The target is a bacterial addiction module antidote protein of the HigA family, the antitoxin half of a toxin–antitoxin pair. The site is a mostly helical surface where hydrophobic side chains lie among charged and polar ones, and the binder is a nanobody.

Target sequence: MDNLKFTPVHPGEILLEDFLEPMGISQEQLAQDIAVSARRIGEVIRGKRPIAADLSLRLSRYFGLSERFWLNLQARYDLEVEKDRLAERLESEVKVRSIGQMAPMPA

Starting nanobody: QVQLQESGGGLVQPGGSLRLSCAASGFTSGYSFYSWVRQAPGEGREWVSGILFGTKYKDYADSVKGRFTIARDNVKNTLYLLMDSLKSDDTAVYYCAKAKNDPDFSDLSEYDSWGQGTQVTVSS

Here is the predicted structure of the unmutated complex.
């Protein structure tokens, strides 16, 4: 069993460290290029604001990615944070309903 | 069209390490989504790790976090999977795969190029 516990990564951190910094794009340049306020971009990068659908569309178009890329990162973050908050409570409080035979694993 | 070739598999004891390589030949432009996917005997394919070429973004399945590292050599156009602290549960054929678009990395239906696989066997 892995003894390390990994902190969930906010999509804003991914935007900054994995996209903007390696590409040499400032937050102001990004905000201007996708027509959103620099304040909004800053709040997302600091983890204070989620990437909502409208921002996901703008970022995905800007970087040439599918429209769901940033929304999927946000959903994953939200789930990881909530699982950490729930910890053992999820298993102890919520029953698993038997669904008959095992379904094929999703791709 | 991209062709993928895996190498570096083998037999290793529990706790051991291996480095898998995936050589990509053919055109890649813009962002390219590459993943390692494994298939244990009698099981379906399981996504292991993915990397978005052109950025520093990478991700891992929970079962391998902290033990596996995905890496890229931009000069050689080669993808690596560095596997440490191997367990018997890691025994599988490991495939390199490329998506046409940016998938949810774990959505295997979006991968359109696959290598032939390399066997990793972890046994005492």
């Amino acid at each position: 069993m892995d003894n390390l516990k990994f902190t969930p990564v906010h999509p804003g951190e991914i935007l900054l460290e994995d996209f903007l910094e390696p590409m040499g794009i400032s937050q102001e340049q990004l905000a201007q290029d996708i027509a959103v306020s620099a304040r909004r971009i800053g709040e997302v990068i600091r983890g204070k604001r989620p990437i909502a659908a409208d921002l996901s569309l703008r970022l995905s178009r800007y970087f040439g990615l599918s429209e769901r890329f940033w929304l999927n990162l946000q959903a994953r973050y939200d789930l990881e944070v909530e699982k950490d908050r729930l910890a053992e409570r999820l298993e102890s409080e919520v029953k698993v309903r038997s669904i008959g035979q095992m379904a094929p694993m999703p791709a | 069209q991209v062709q993928l070739q895996e190498s570096g598999g083998g037999l290793v004891q529990p706790g051991g390490s291996l480095r898998l390589s995936c050589a990509a030949s053919g055109f890649t432009s813009g962002y390219s989504f590459y993943s390692w996917v494994r298939q244990a005997p009698g099981e379906g394919r399981e996504w292991v790790s993915g990397i978005l070429f052109g950025t520093k973004y990478k991700d891992y399945a929970d079962s391998v976090k902290g033990r596996f590292t995905i890496a890229r050599d931009n000069v050689k156009n080669t993808l690596y999977l560095l596997m440490d602290s191997l367990k018997s549960d890691d025994t599988a054929v490991y495939y390199c795969a490329k998506a046409k678009n940016d998938p949810d990395f774990s959505d295997l239906s979006e991968y359109d190029s696959w290598g032939q696989g390399t066997q990793v066997t972890v046994s005492s």

Numbering runs sequentially along each chain and follows no antibody scheme. The site includes the target's nonpolar I14, F19, P22, M23, F63, F69 and L73, its polar D18, R68, N72 and R76, and a loop from G64 to S66. All structures and binding effects described here are computed predictions, not measurements.

At the start, the binder's CDR2 supplies most of the interface through L52, T55, K56, Y57 and D59. CDR1 adds Y31 and F33, and the framework adds K65. Each trial modifies the best design so far, called the parent.

## Trial 1: F33→D + G54→L

F33→D + G54→L ranks worse than the starting design. In the parent, F33 of CDR1 rests on the target's L65, while G54 of CDR2 only grazes the target's M23. The variant cannot be placed reliably, so its contacts are unknown. A carboxylate would be a poor partner for leucine, and replacing glycine could strain the loop, but the two effects cannot be separated.

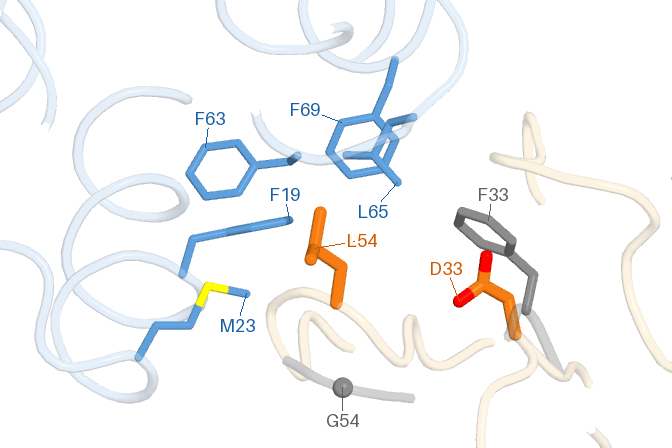
F33→D + G54→L on the parent's pose, with old side chains gray, new ones orange, and target residues F19, M23, F63, L65 and F69 blue. Dashes in these pictures mark polar contacts in a single prediction; the text goes by what most predictions agree on, which may be fewer bonds.

## Trial 2: Y57→A

Y57→A, in CDR2, is predicted to be damaging. The tyrosine lies against the target's I14, F69 and L73, and with alanine no dependable pose emerges. A methyl group is probably too small to cover this hydrophobic patch, and the parent keeps its tyrosine.

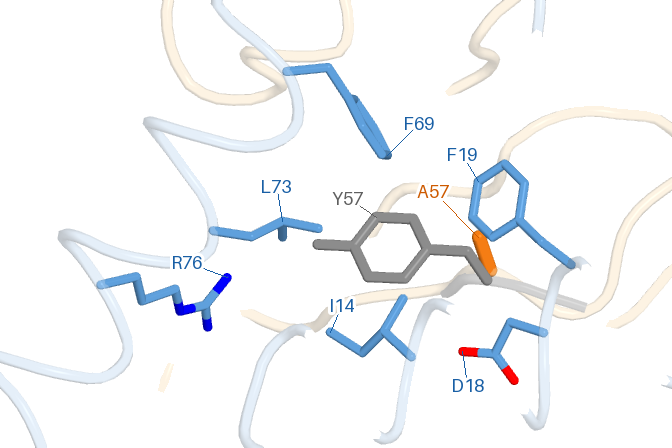
Y57→A laid onto the parent's pose, among target residues I14, F19, F69 and L73.

## Trial 3: E110→D

The CDR3 substitution E110→D scores about level with the parent and is not kept. Glutamate only brushes the target's R68, and the shorter aspartate has no lasting contact. With the charge preserved, there seems to be little to lose.

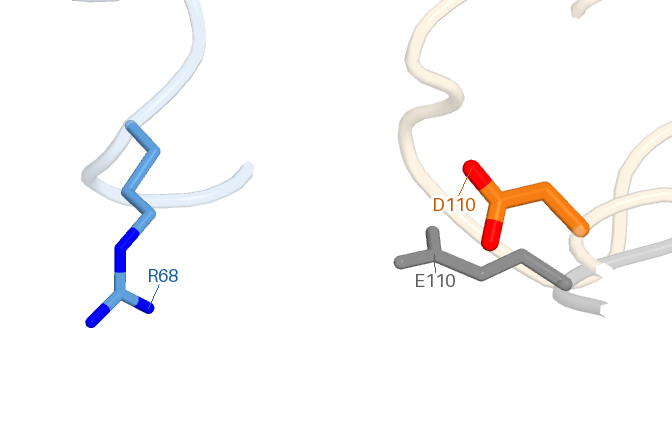
E110→D beside the target's R68.

## Trial 4: Y57→L

Y57→L is predicted to be tolerated, and the parent stays. Leucine still meets the target's I14 but exchanges F69 and L73 for R76 as the pose shifts. The binder's P103 gains a backbone hydrogen bond to that arginine, and its F105 settles against it. Framework K65 moves away from the same positive charge but loses a salt bridge to the target's E80. These gains and losses may roughly cancel.

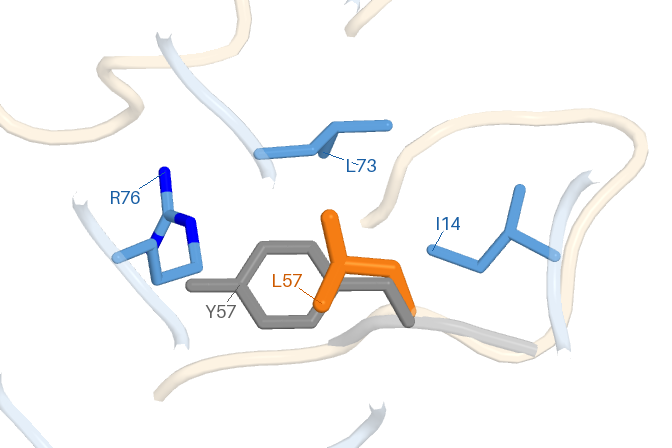
Y57→L with target residues I14, L73 and R76, the parent laid onto the new pose.

## Trial 5: Y57→K + D102→F

The pair Y57→K + D102→F scores below the parent. Before the change, Y57 covers the target's I14, F69 and L73, and D102 of CDR3 skims the target's S66 and R68. Afterwards the pose is too uncertain to read. Putting a charged lysine on a hydrophobic patch is a plausible cost, although the phenylalanine may contribute.

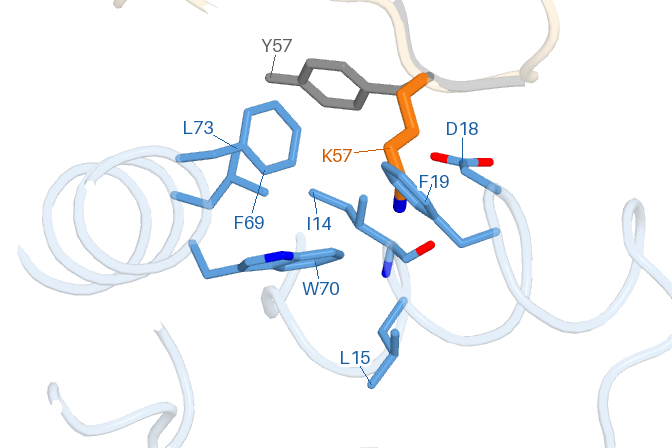
Y57→K on the parent's pose, near target residues I14, D18, F19, F69 and L73.

## Trial 6: D107→G

With D107→G, in CDR3, the ranking is essentially unchanged. Neither residue holds a contact with the target. Elsewhere in the loop, D102 now leans on the target's R68 and F105 on the target's R76, but these additions bring no evident benefit, and the glycine is not carried forward.

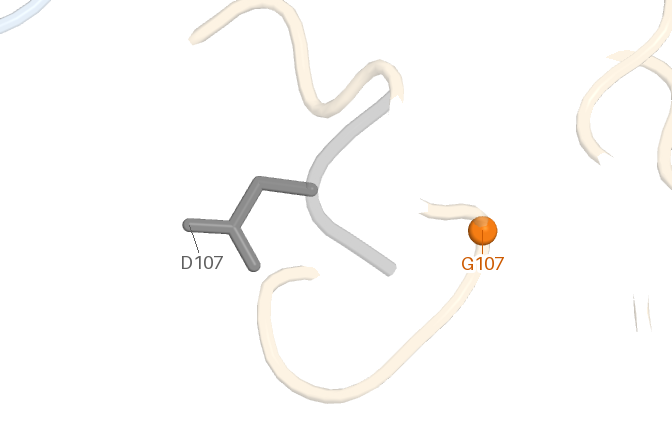
D107→G with the parent laid onto the new pose and no target residue near enough to draw.

## Trial 7: D59→W

D59→W is expected to hurt. This CDR2 aspartate forms a salt bridge with the target's R76, whereas the tryptophan variant has no well-defined placement. Loss of the charge pair, the bulk of the indole ring, or both could be responsible. D59 stays.

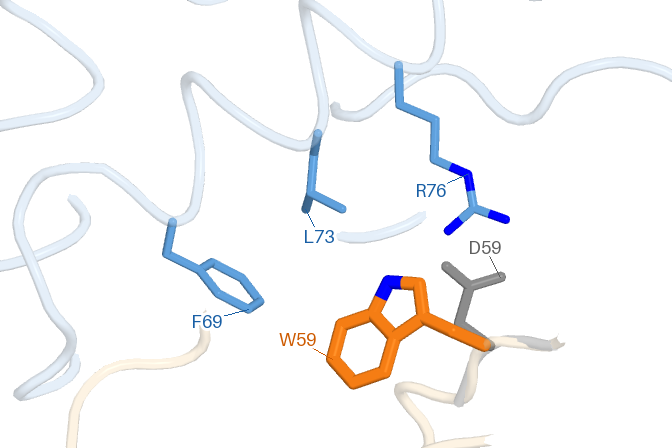
D59→W on the parent's pose, with target residues F69, L73 and R76.

## Trial 8: Y31→I

Y31→I, in CDR1, ranks better and becomes the parent. Tyrosine lies against the target's M23, while isoleucine meets F63 and L65 instead. The binder's L52 also reaches the target's L65, and framework K65 loses its salt bridge to the target's E80. A compact, branched hydrocarbon may fit this nonpolar corner more closely than a long ring with a hydroxyl.

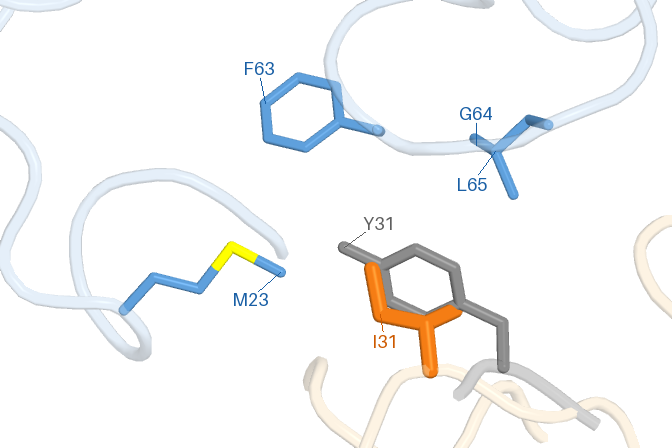
Y31→I beside target residues M23, F63, G64 and L65.

## Trial 9: K56→I + Y57→L

K56→I + Y57→L scores far below the new parent. There, K56 makes a main-chain hydrogen bond with the backbone of the target's D18 and lies along D18 and P22, while Y57 covers the target's I14, F19, F69 and L73. The variant yields no trustworthy pose. Leucine alone is tolerated in trial 4, which casts suspicion on isoleucine, whose branching might disturb the backbone pairing. That comparison involves a different parent, however.

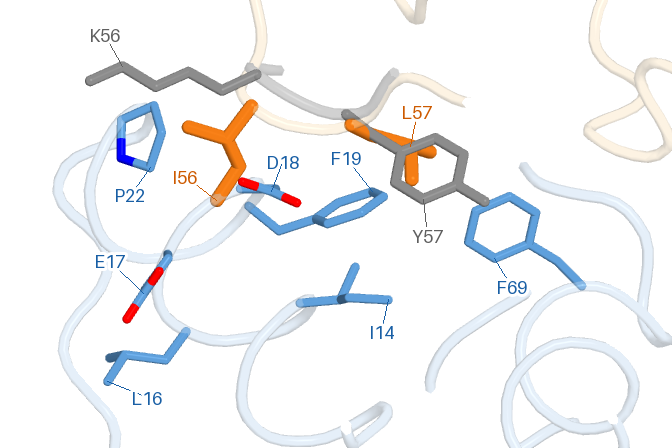
K56→I + Y57→L on the parent's pose, near target residues I14, D18, F19, P22 and F69.

## Trial 10: D102→M

D102→M is predicted to be neutral and is not adopted. In this parent the aspartate touches the target's L65. Methionine reaches the target's F69 instead, and the binder's Y57 gains a hydrogen bond to the target's R76. Simply making position 102 hydrophobic appears to offer no net advantage.

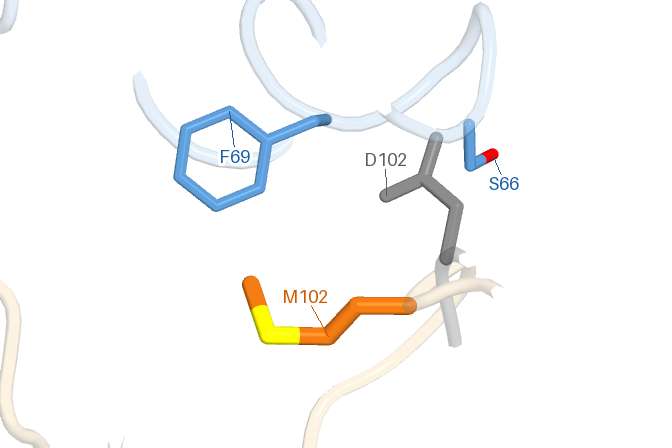
D102→M with target residues S66 and F69, the parent laid onto the new pose.

## Trial 11: T55→I + K56→M

Together, T55→I + K56→M are predicted to be severely damaging. In the parent, T55 sits against the target's F19, next to the backbone link between K56 and the target's D18. No reliable contacts can be assigned to the variant. Methionine keeps much of lysine's length but lacks its charge, which may matter near the target's acidic E17 and D18. The larger residue at 55 could also be at fault.

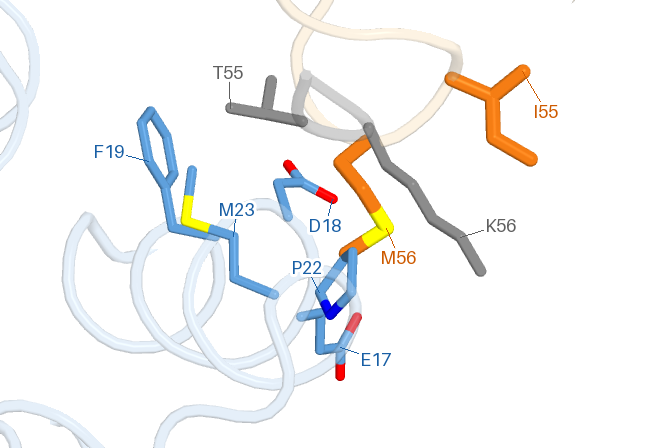
T55→I + K56→M on the parent's pose, with target residues E17, D18, F19, P22 and M23.

## Trial 12: K56→L + Y57→L

K56→L + Y57→L ranks far worse than the parent. The original residues span the target from D18 and P22 to the patch around F69, and the double leucine variant finds no convincing pose. Unlike isoleucine, leucine does not branch next to the backbone, so such branching cannot explain both this result and trial 9. Losing lysine is a shared feature, but so is losing the ring at 57.

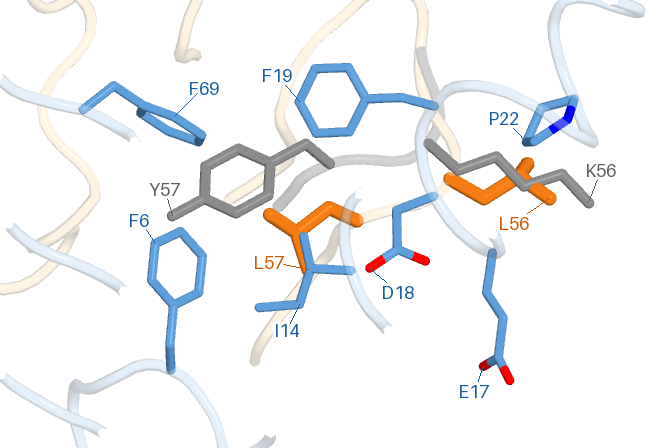
K56→L + Y57→L among target residues I14, E17, D18, F19, P22 and F69.

## Trial 13: Y57→F + D102→R

Y57→F + D102→R is predicted to be advantageous, and both substitutions pass into the parent. Phenylalanine keeps tyrosine's contacts with the target's I14, F19, F69 and L73, suggesting that this packing does not need the hydroxyl. Arginine retains aspartate's contact with the target's L65, adds G64, and forms a backbone-to-backbone hydrogen bond with S66. The gain could come from a less polar ring, a closer fit to the target's loop, or both.

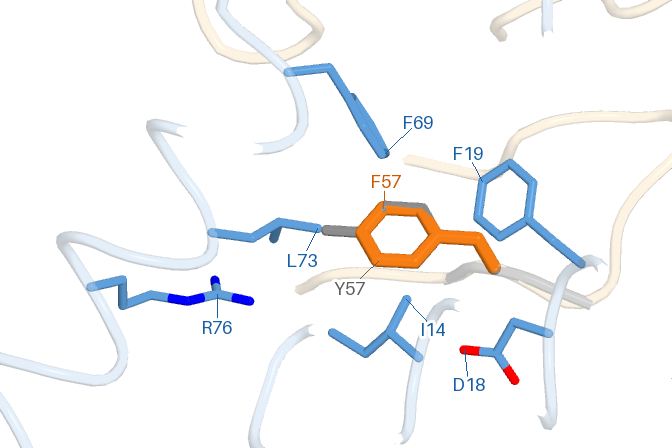
Y57→F surrounded by target residues I14, D18, F19, F69, L73 and R76.

## Trial 14: L52→W + D104→N

L52→W + D104→N is expected to hurt greatly. The parent's L52 nestles among the target's F19, L65 and F69, and D104 of CDR3 hydrogen-bonds to the target's N72. The variant's position on the target is unresolved. Tryptophan may be too large for the space, while asparagine removes a charge and alters hydrogen bonding, so neither can be singled out.

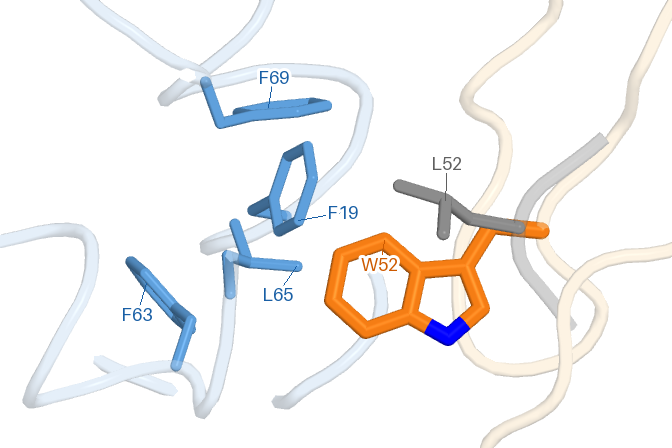
L52→W with target residues F19, F63, L65 and F69.

## Trial 15: R102→P

R102→P scores above the parent and is carried forward. Proline gives up arginine's contacts with the target's G64 and L65 and the backbone bond to S66, which it now merely grazes. However, the neighboring N101 gains a hydrogen bond to the backbone of the target's G64. The binder's F33 and F57 pick up the target's F69 and D18 respectively, while its L52 loses the target's L65 and F69. Proline restricts the backbone, so it may help indirectly by holding CDR3 in a shape that presents N101.

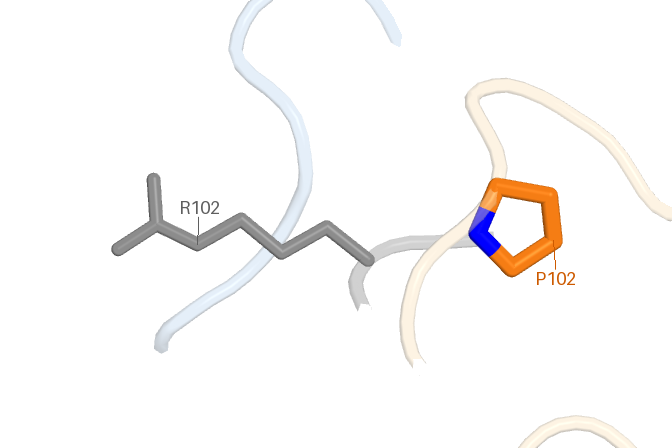
R102→P with the parent laid onto the new pose and no target residue within drawing range.

## Trial 16: L52→M + F57→L

The combination L52→M + F57→L ranks worse than the parent. At 52, methionine extends leucine's contact with the target's F19 to L65 and F69. At 57, leucine keeps the target's I14, D18 and F69 but lets go of F19 and L73. The wider reach at 52 apparently does not make up for the lost ring, though this pair alone cannot apportion the effect.

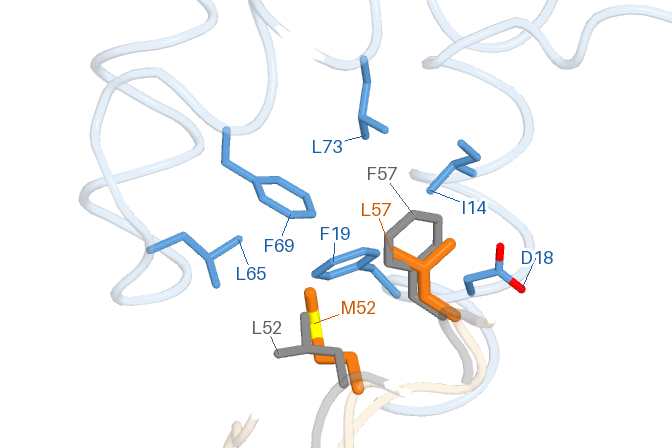
L52→M + F57→L among target residues I14, D18, F19, L65, F69 and L73.

## Trial 17: F57→L

On its own, F57→L scores far below the parent. Leucine retains the target's I14, D18, F19 and F69 but misses L73, and the pose shifts. The binder's K56 no longer packs against the target's D18, nor K65 against the target's F6, although N101 gains contact with the target's S66.

The milder loss in trial 16 suggests that M52 partly compensates. Leucine at 57 is also tolerated in trial 4, so its cost depends on the parent, perhaps because the shift in that trial brings new contacts with the target's R76 and this one does not.

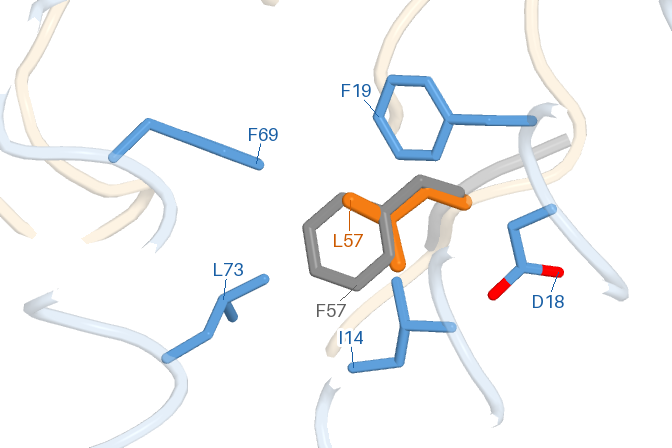
F57→L with target residues I14, D18, F19, F69 and L73.

## Trial 18: N101→Y

N101→Y, in CDR3, is predicted to be highly damaging. Asparagine hydrogen-bonds to the backbone of the target's G64 and S66 and rests on L65, whereas tyrosine makes no persistent contact. The binder's I31 regains the target's F63, and L52 regains the target's L65 and F69, without rescuing the design. A small amide can both donate and accept hydrogen bonds along an exposed backbone, in a geometry that a long phenolic side chain probably cannot match.

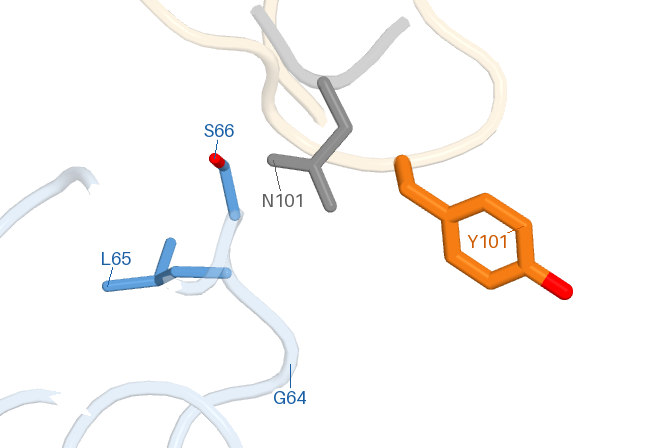
N101→Y beside target residues G64, L65 and S66.

## The best design and what the target favors

The best design comes from trial 15. It carries Y31→I + Y57→F + D102→P, ranks far better than the start, and has a confidently predicted interface.

Final nanobody: QVQLQESGGGLVQPGGSLRLSCAASGFTSGISFYSWVRQAPGEGREWVSGILFGTKFKDYADSVKGRFTIARDNVKNTLYLLMDSLKSDDTAVYYCAKAKNPPDFSDLSEYDSWGQGTQVTVSS

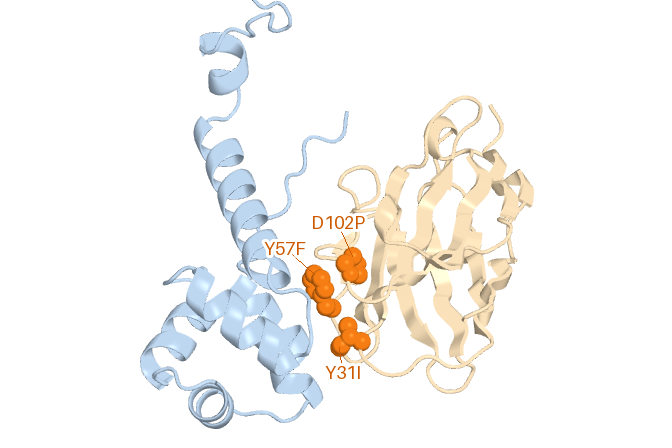
The whole final complex, with the target pale blue, the binder pale orange, and the side chains that differ from the start as orange spheres.

The predictions favor a hydrophobic center built on CDR2. Binder position 57 does best with an aromatic ring over the target's I14, F19, F69 and L73. Alanine ranks worse there, and leucine is tolerated only in the starting background. The binder's L52 and T55 cover the target's F19, and its F33 covers the target's L65 and F69. Isoleucine is preferred to tyrosine at 31, although it is not a steady contact in the final model.

Around this center, the predictions favor specific polar partners: K56 pairing with the backbone of the target's D18, an acid at 59 facing the target's R76, and asparagine at 101 bonding to the target's G64 and S66. Proline is favored at 102, probably for loop shape, while the adjacent P103 rests on the target's R68 and makes a backbone hydrogen bond to N72. The substitutions tried at 107 and 110 make little difference.

The predictions argue against tryptophan at 59 and tyrosine at 101. They also disfavor charges at 33 or 57, tryptophan at 52 and hydrophobic replacements for K56, though the evidence for these comes only from paired substitutions.